# Mutating a minibinder against a bulb-type lectin domain

The target is a bulb-type lectin domain-containing protein from Cupriavidus alkaliphilus.

Target sequence: MKKRALAALLICAISISSYASDRLNLGQKLYFGQNIESPNGQYRLHMESDQRLVLRQSGVEIWHVKGQYSEDRGAVRAELRSILGIISLDLINYRDEAVWSNPRWNYPGGVVPRLTHLQVQNDGNVVLYTRLNAE

Starting binder sequence: MKKEFKKELPDHVELQMQKADGKEEEVIKKMKEDHEKILKKEGVDPADAEFDYLIEDGFVYAGLYFKRKD

This is the structural model for those sequences.
Amino acid sequence: MKKRALAALLICAISISSYASDRLNLGQKLYFGQNIESPNGQYRLHMESDQRLVLRQSGVEIWHVKGQYSEDRGAVRAELRSILGIISLDLINYRDEAVWSNPRWNYPGGVVPRLTHLQVQNDGNVVLYTRLNAE
Amino acid sequence: MKKEFKKELPDHVELQMQKADGKEEEVIKKMKEDHEKILKKEGVDPADAEFDYLIEDGFVYAGLYFKRKD
């Protein structure tokens, strides 16, 4: 429940607190205008309406990733997905096709990911954490 | 050719990405130092962990694999 601006007396006296998570869990998505944010508030991984996923430090772009340039086929969301047991951060278009993914990593055979999340950290690292279990 | 490594299967993976833009060696060195700190914190012998990296389009992607101690 959001706090109401009781500051009807002083319109903006009570800020609406909207906590940005520092992590994106497996299957979670960032649509246009959504982000995850480091616990210290300095770094933001933001899905921007120009079809880029952008890491910003205090509003200044550090880097971005982008898929295809076509507006009608460009990324509309970021999502943390599992594909055949391999976890990736994907930029996905309106047809649910990945137009950018982080490079593929090979896991040892006979293991599956568990308890997976992507985190923006206080030093600006974007880190995928996962635990692996034997099948 | 070396045969397959005999370590226990890892149950922890970290994958990091950082922009390097021509400073890849510096970024990789820092990532290795950070990974060593993680291993010390987790009580893992470096010989029981693996660190890999790759470079693509000015980014460094690094992975650290190890078996957690109970």

All structures and binding effects described here were predicted by computer, not measured.

## The binder's first strand and its neighbors

The E14R/L15M/A62L variant was predicted to bind less tightly than the starting design. Binder E14 had rested against target V127 and Y129, while L15 met target W105 and L128, and A62 only grazed W105. The variant could not be placed reliably on the target, leaving the cause open.

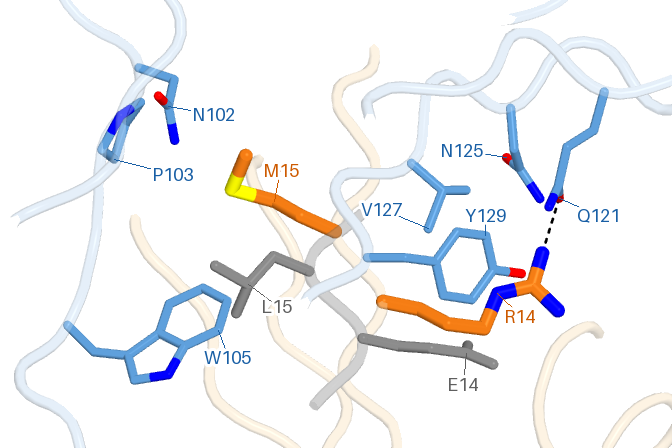
L15M and E14R near target W105, V127 and Y129, with old side chains gray, new ones orange and target residues blue. In every panel, a dashed line is a polar contact in that particular model; only those that persist from model to model count as bonds in the text.

Q18T/Y61E also weakened predicted binding. Binder Q18 had hydrogen-bonded to target N125, and Y61 had lain against target P103 and W105. A charged glutamate may suit those nonpolar rings poorly, but no dependable model of the complex emerged, and neither mutation was tested alone.

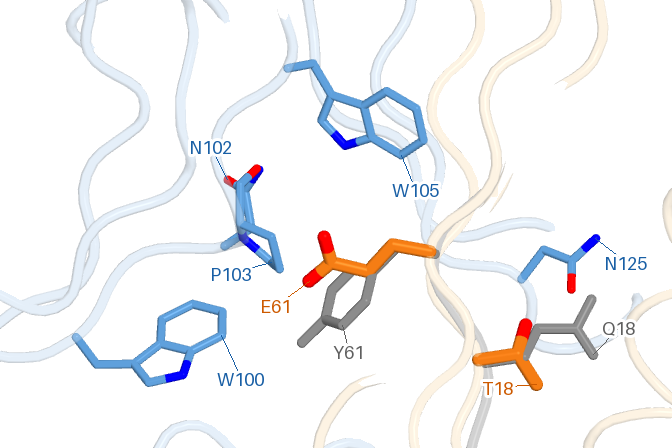
Y61E and Q18T, laid onto the earlier design's pose, near target P103, W105 and N125.

Modelling E14R/F59M suggested better binding, making this the best design so far. Binder R14 kept its contacts with target V127 and Y129 and added a hydrogen bond to Y129. M59 still touched target W63 but no longer V65. Arginine's long reach or methionine's flexibility may have helped, though their contributions could not be separated.

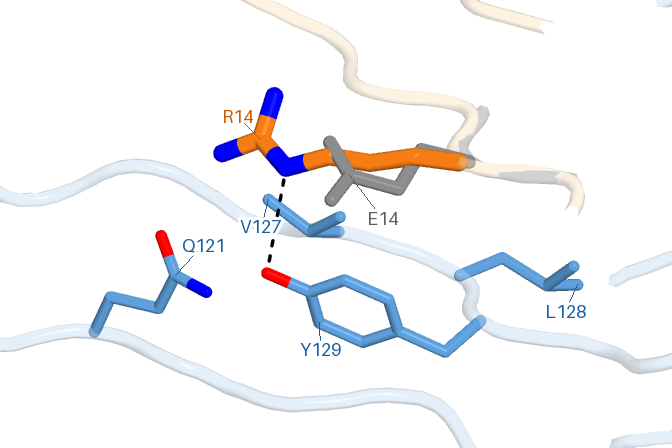
E14R beside target Q121, V127, L128 and Y129.

The prediction for L15V was a large gain, and it was carried forward. The smaller valine retained contact with target W105 and the backbone hydrogen bond to target L128, while giving up packing against L128. Valine branches close to the backbone and favors strands, so it may have steadied the binder's pairing with the target strand.

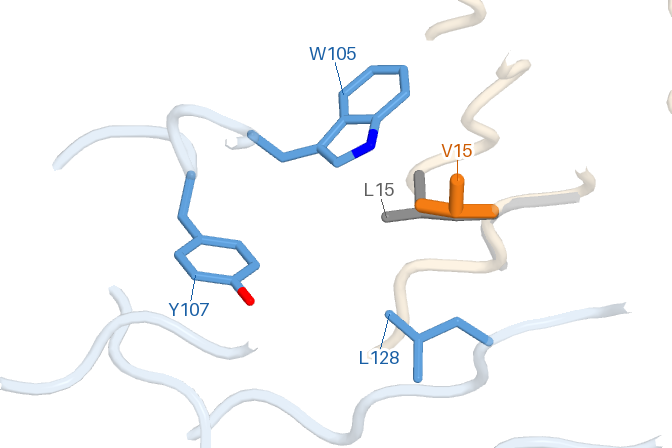
L15V beside target W105, Y107 and L128.

## Around the target's W105 loop

The E4N/G63F/Y65A variant was expected to bind about as tightly as the best design so far, and was not kept. Binder position 4 made no lasting contact before or after. G63 had only brushed target W105, whereas F63 covered target P103, R104 and W105. Binder A65 kept W105 but lost the tyrosine's contact with target P108.

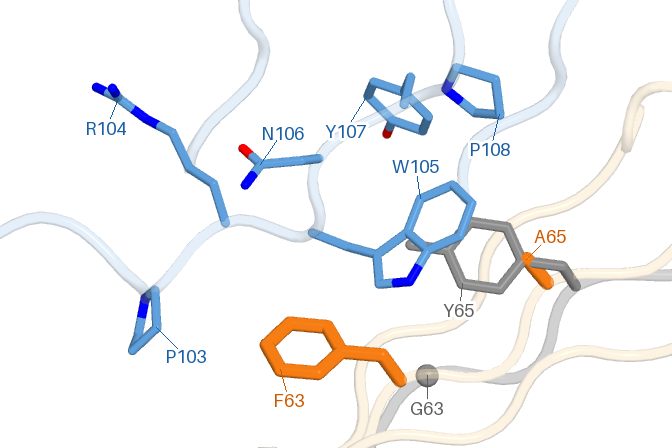
Y65A and G63F along the target loop from P103 to P108.

G63F alone weakened computed binding. The new ring reached target R104 and W105, but binder Y65 lost W105, and binder M17 lost its packing on target W63 and V126. The added bulk may have displaced useful contacts elsewhere.

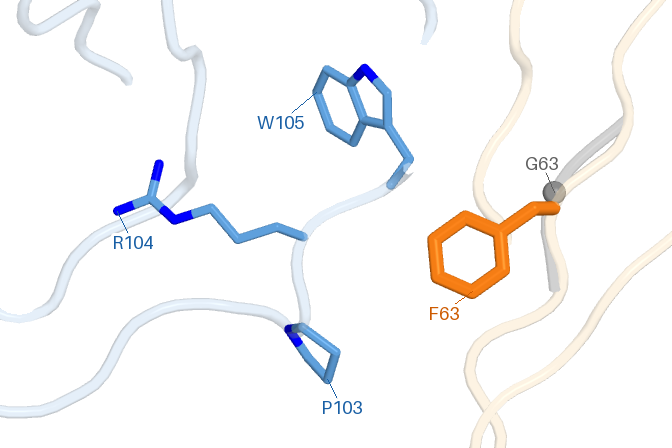
G63F beside target P103, R104 and W105.

Calculations on Q18M/K19P/Y65A pointed to better binding, and it became the best design so far. Binder position 18 remained marginal, P19 touched target W63 as the lysine had, and A65 held W105 without P108. The binder's N-terminus also engaged: M1 settled on target P103 and R104, and K3 formed a backbone hydrogen bond with target N106. Trimming Y65 might have made room for this, although no variant isolated that mutation.

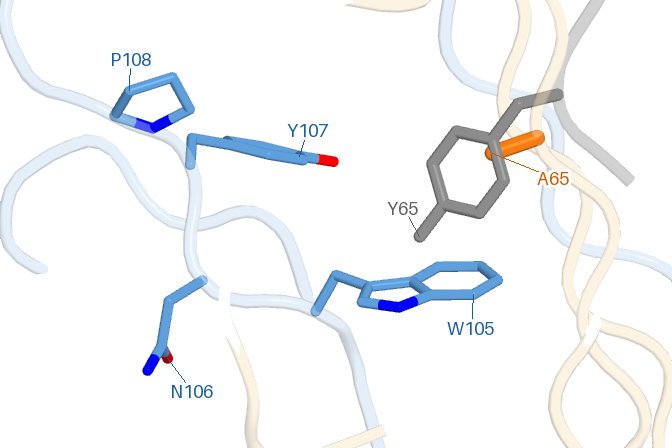
Y65A beside target W105, N106, Y107 and P108.

## The binder's N-terminus and positions 12 and 63

For E4N/H12Y/G63F, the forecast was a large loss. Binder H12 had packed against and hydrogen-bonded to target R131, whereas Y12 lay against Y129 instead. F63 pressed on target W105, and N4 lost the glutamate's faint contacts with the target loop. Binder M1 also left P103 and R104, and K3 lost its bond to N106, so the damage may have been spread over two regions.

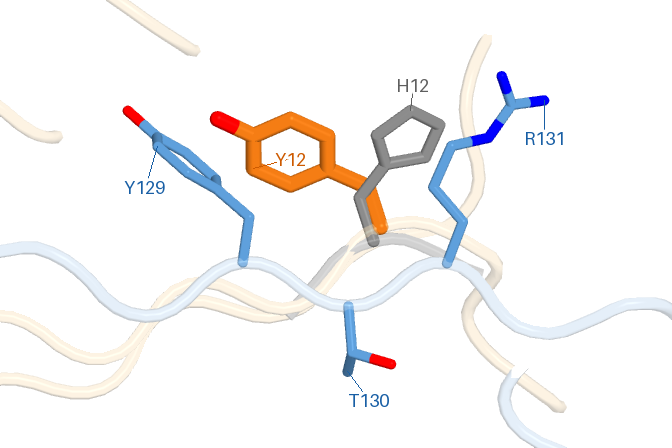
H12Y beside target Y129, T130 and R131.

The K3R/L9Y/M59A variant was predicted to bind far less tightly than the best design so far. Binder R3 preserved the backbone bond to target N106 and added contact with W105. However, Y9 only skimmed target P108 and G109, where leucine had nestled against P108 and V111, and A59 hardly reached target W63. Losing these two nonpolar contacts plausibly outweighed the addition.

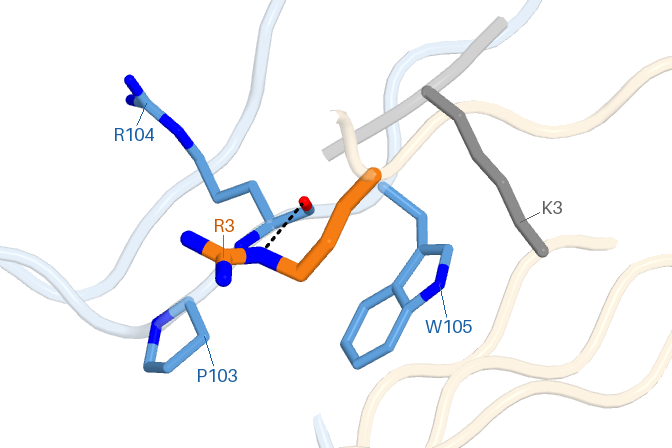
K3R near target P103, R104 and W105, with the old binder laid onto the new pose.

H12Y/G63F reduced modelled binding. Binder position 12 again traded target R131 for Y129. F63 spread over target P103, R104 and W105, while binder M1 lost its packing on R104 and binder D52 lost W105. The ring may have competed with existing contacts on this loop.

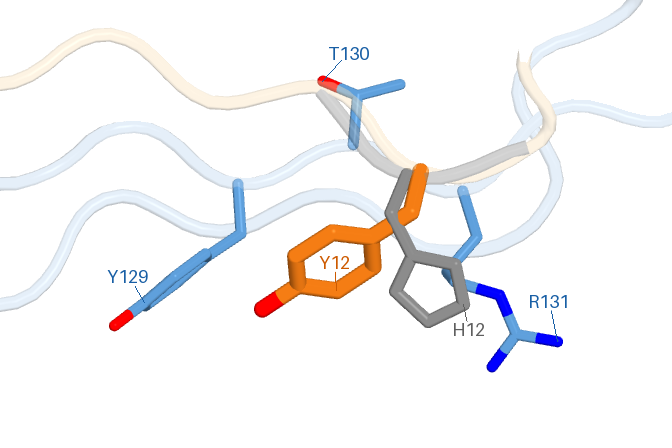
H12Y near target Y129, T130 and R131.

Evaluating H12Y alone suggested poorer binding. The tyrosine once more lay against target Y129, abandoning both the packing and the hydrogen bond with R131. A neutral histidine can accept a hydrogen bond from arginine at short reach, and the longer tyrosine apparently could not reproduce that geometry.

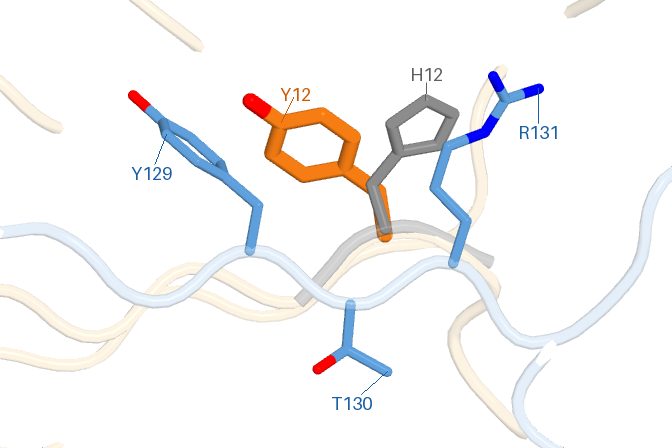
H12Y alone, with target Y129, T130 and R131.

The prediction for E4N was essentially no change, and it was not adopted. Binder E4 had lightly touched target W105 and N106, whereas N4 hydrogen-bonded to N106. A bond on a flexible loop may gain little, since it replaces bonds to water.

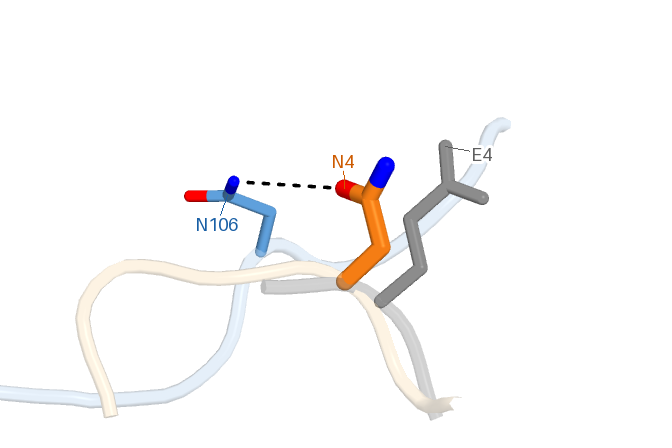
E4N beside target N106.

The G63F variant, now made with A65 in place, was expected to bind less tightly than the best design so far. F63 covered target P103, R104 and W105, but binder M1 again lost its packing on R104, and binder D52 lost W105. Shrinking position 65 had evidently not been enough to accommodate the ring.

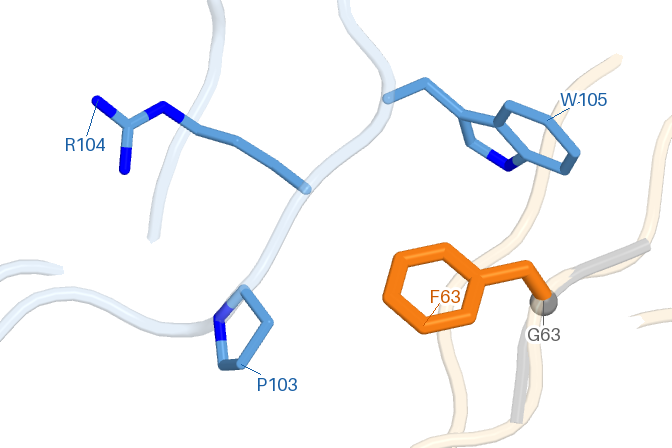
G63F next to target P103, R104 and W105.

## Along the binder's sheet

A62S weakened predicted binding. Neither alanine nor serine at this binder position touched the target consistently, so direct contacts did not explain the result. The polar hydroxyl may have disturbed the binder's own packing.

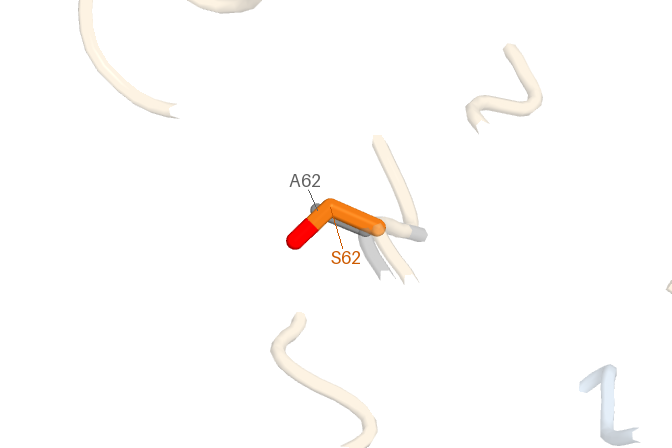
A62S, with no target residue close enough to be drawn.

Modelling M17V/F51Q suggested much poorer binding, and gave no trustworthy arrangement of the complex. Binder M17 had reached among target W63, L89, W100 and N102 while its backbone bonded to target V126. Valine was probably too short to fill that space. Binder F51 had scarcely met target W105, but a polar replacement could have unsettled the fold, so either mutation might have been responsible.

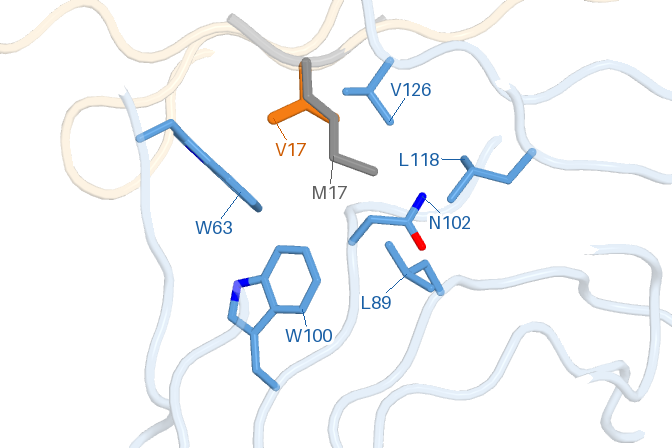
M17V among target W63, L89, W100, N102, L118 and V126.

The computed outcome for L9N/H12Y/R14E was a large loss. Polar binder N9 lost target V111 and only brushed P108, and Y12 again exchanged target R131 for Y129. Binder E14 touched target V127 and Y129 just as arginine had. H12Y had already been unfavorable alone, and the greater loss here suggested a further cost from at least one of the other mutations.

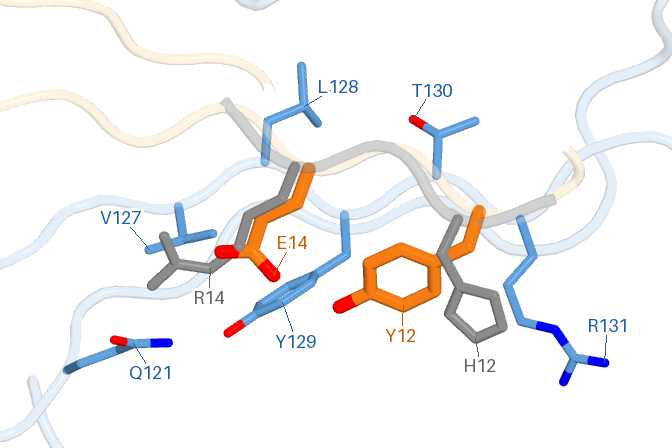
R14E and H12Y beside target Q121 and the stretch from V127 to R131.

## What the target wants from a binder

The best design overall carried E14R/L15V/Q18M/K19P/F59M/Y65A. It was predicted to bind far better than the starting design, with a confidently modelled interface.

Final binder sequence: MKKEFKKELPDHVRVQMMPADGKEEEVIKKMKEDHEKILKKEGVDPADAEFDYLIEDGMVYAGLAFKRKD

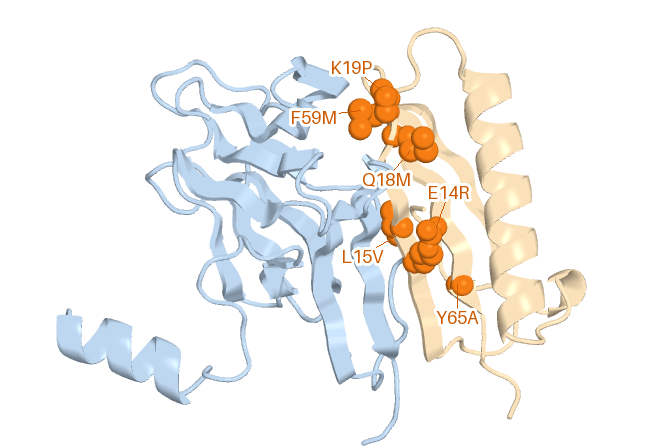
The whole final complex, with the target pale blue, the binder pale orange and side chains that differ from the start as orange spheres.

The predictions favor a binder strand that pairs with the target's own, with binder positions 11, 13, 15 and 17 making backbone hydrogen bonds to target L132, T130, L128 and V126. Along it, single mutations support valine over leucine at 15, and histidine over tyrosine at 12, facing target R131. Combined mutations more tentatively support arginine at 14, over target V127 and Y129, and a long nonpolar side chain at 17, reaching between target W63, L89 and W100.

Around that strand, the models favor nonpolar cover: binder L9 on target P108 and V111, M59 on target W63, and Y61 on target W100 and P103. At the target's W105 loop, they favor the small binder residues G63 and A65, with the binder's N-terminus lying alongside.

The predictions argue against phenylalanine at binder position 63 and serine at 62. Less certainly, they discourage shortening 17 or 59, replacing L9 with tyrosine or asparagine, and putting a negative charge at 61. An added contact was no guarantee of better predicted binding, especially when established ones disappeared with it.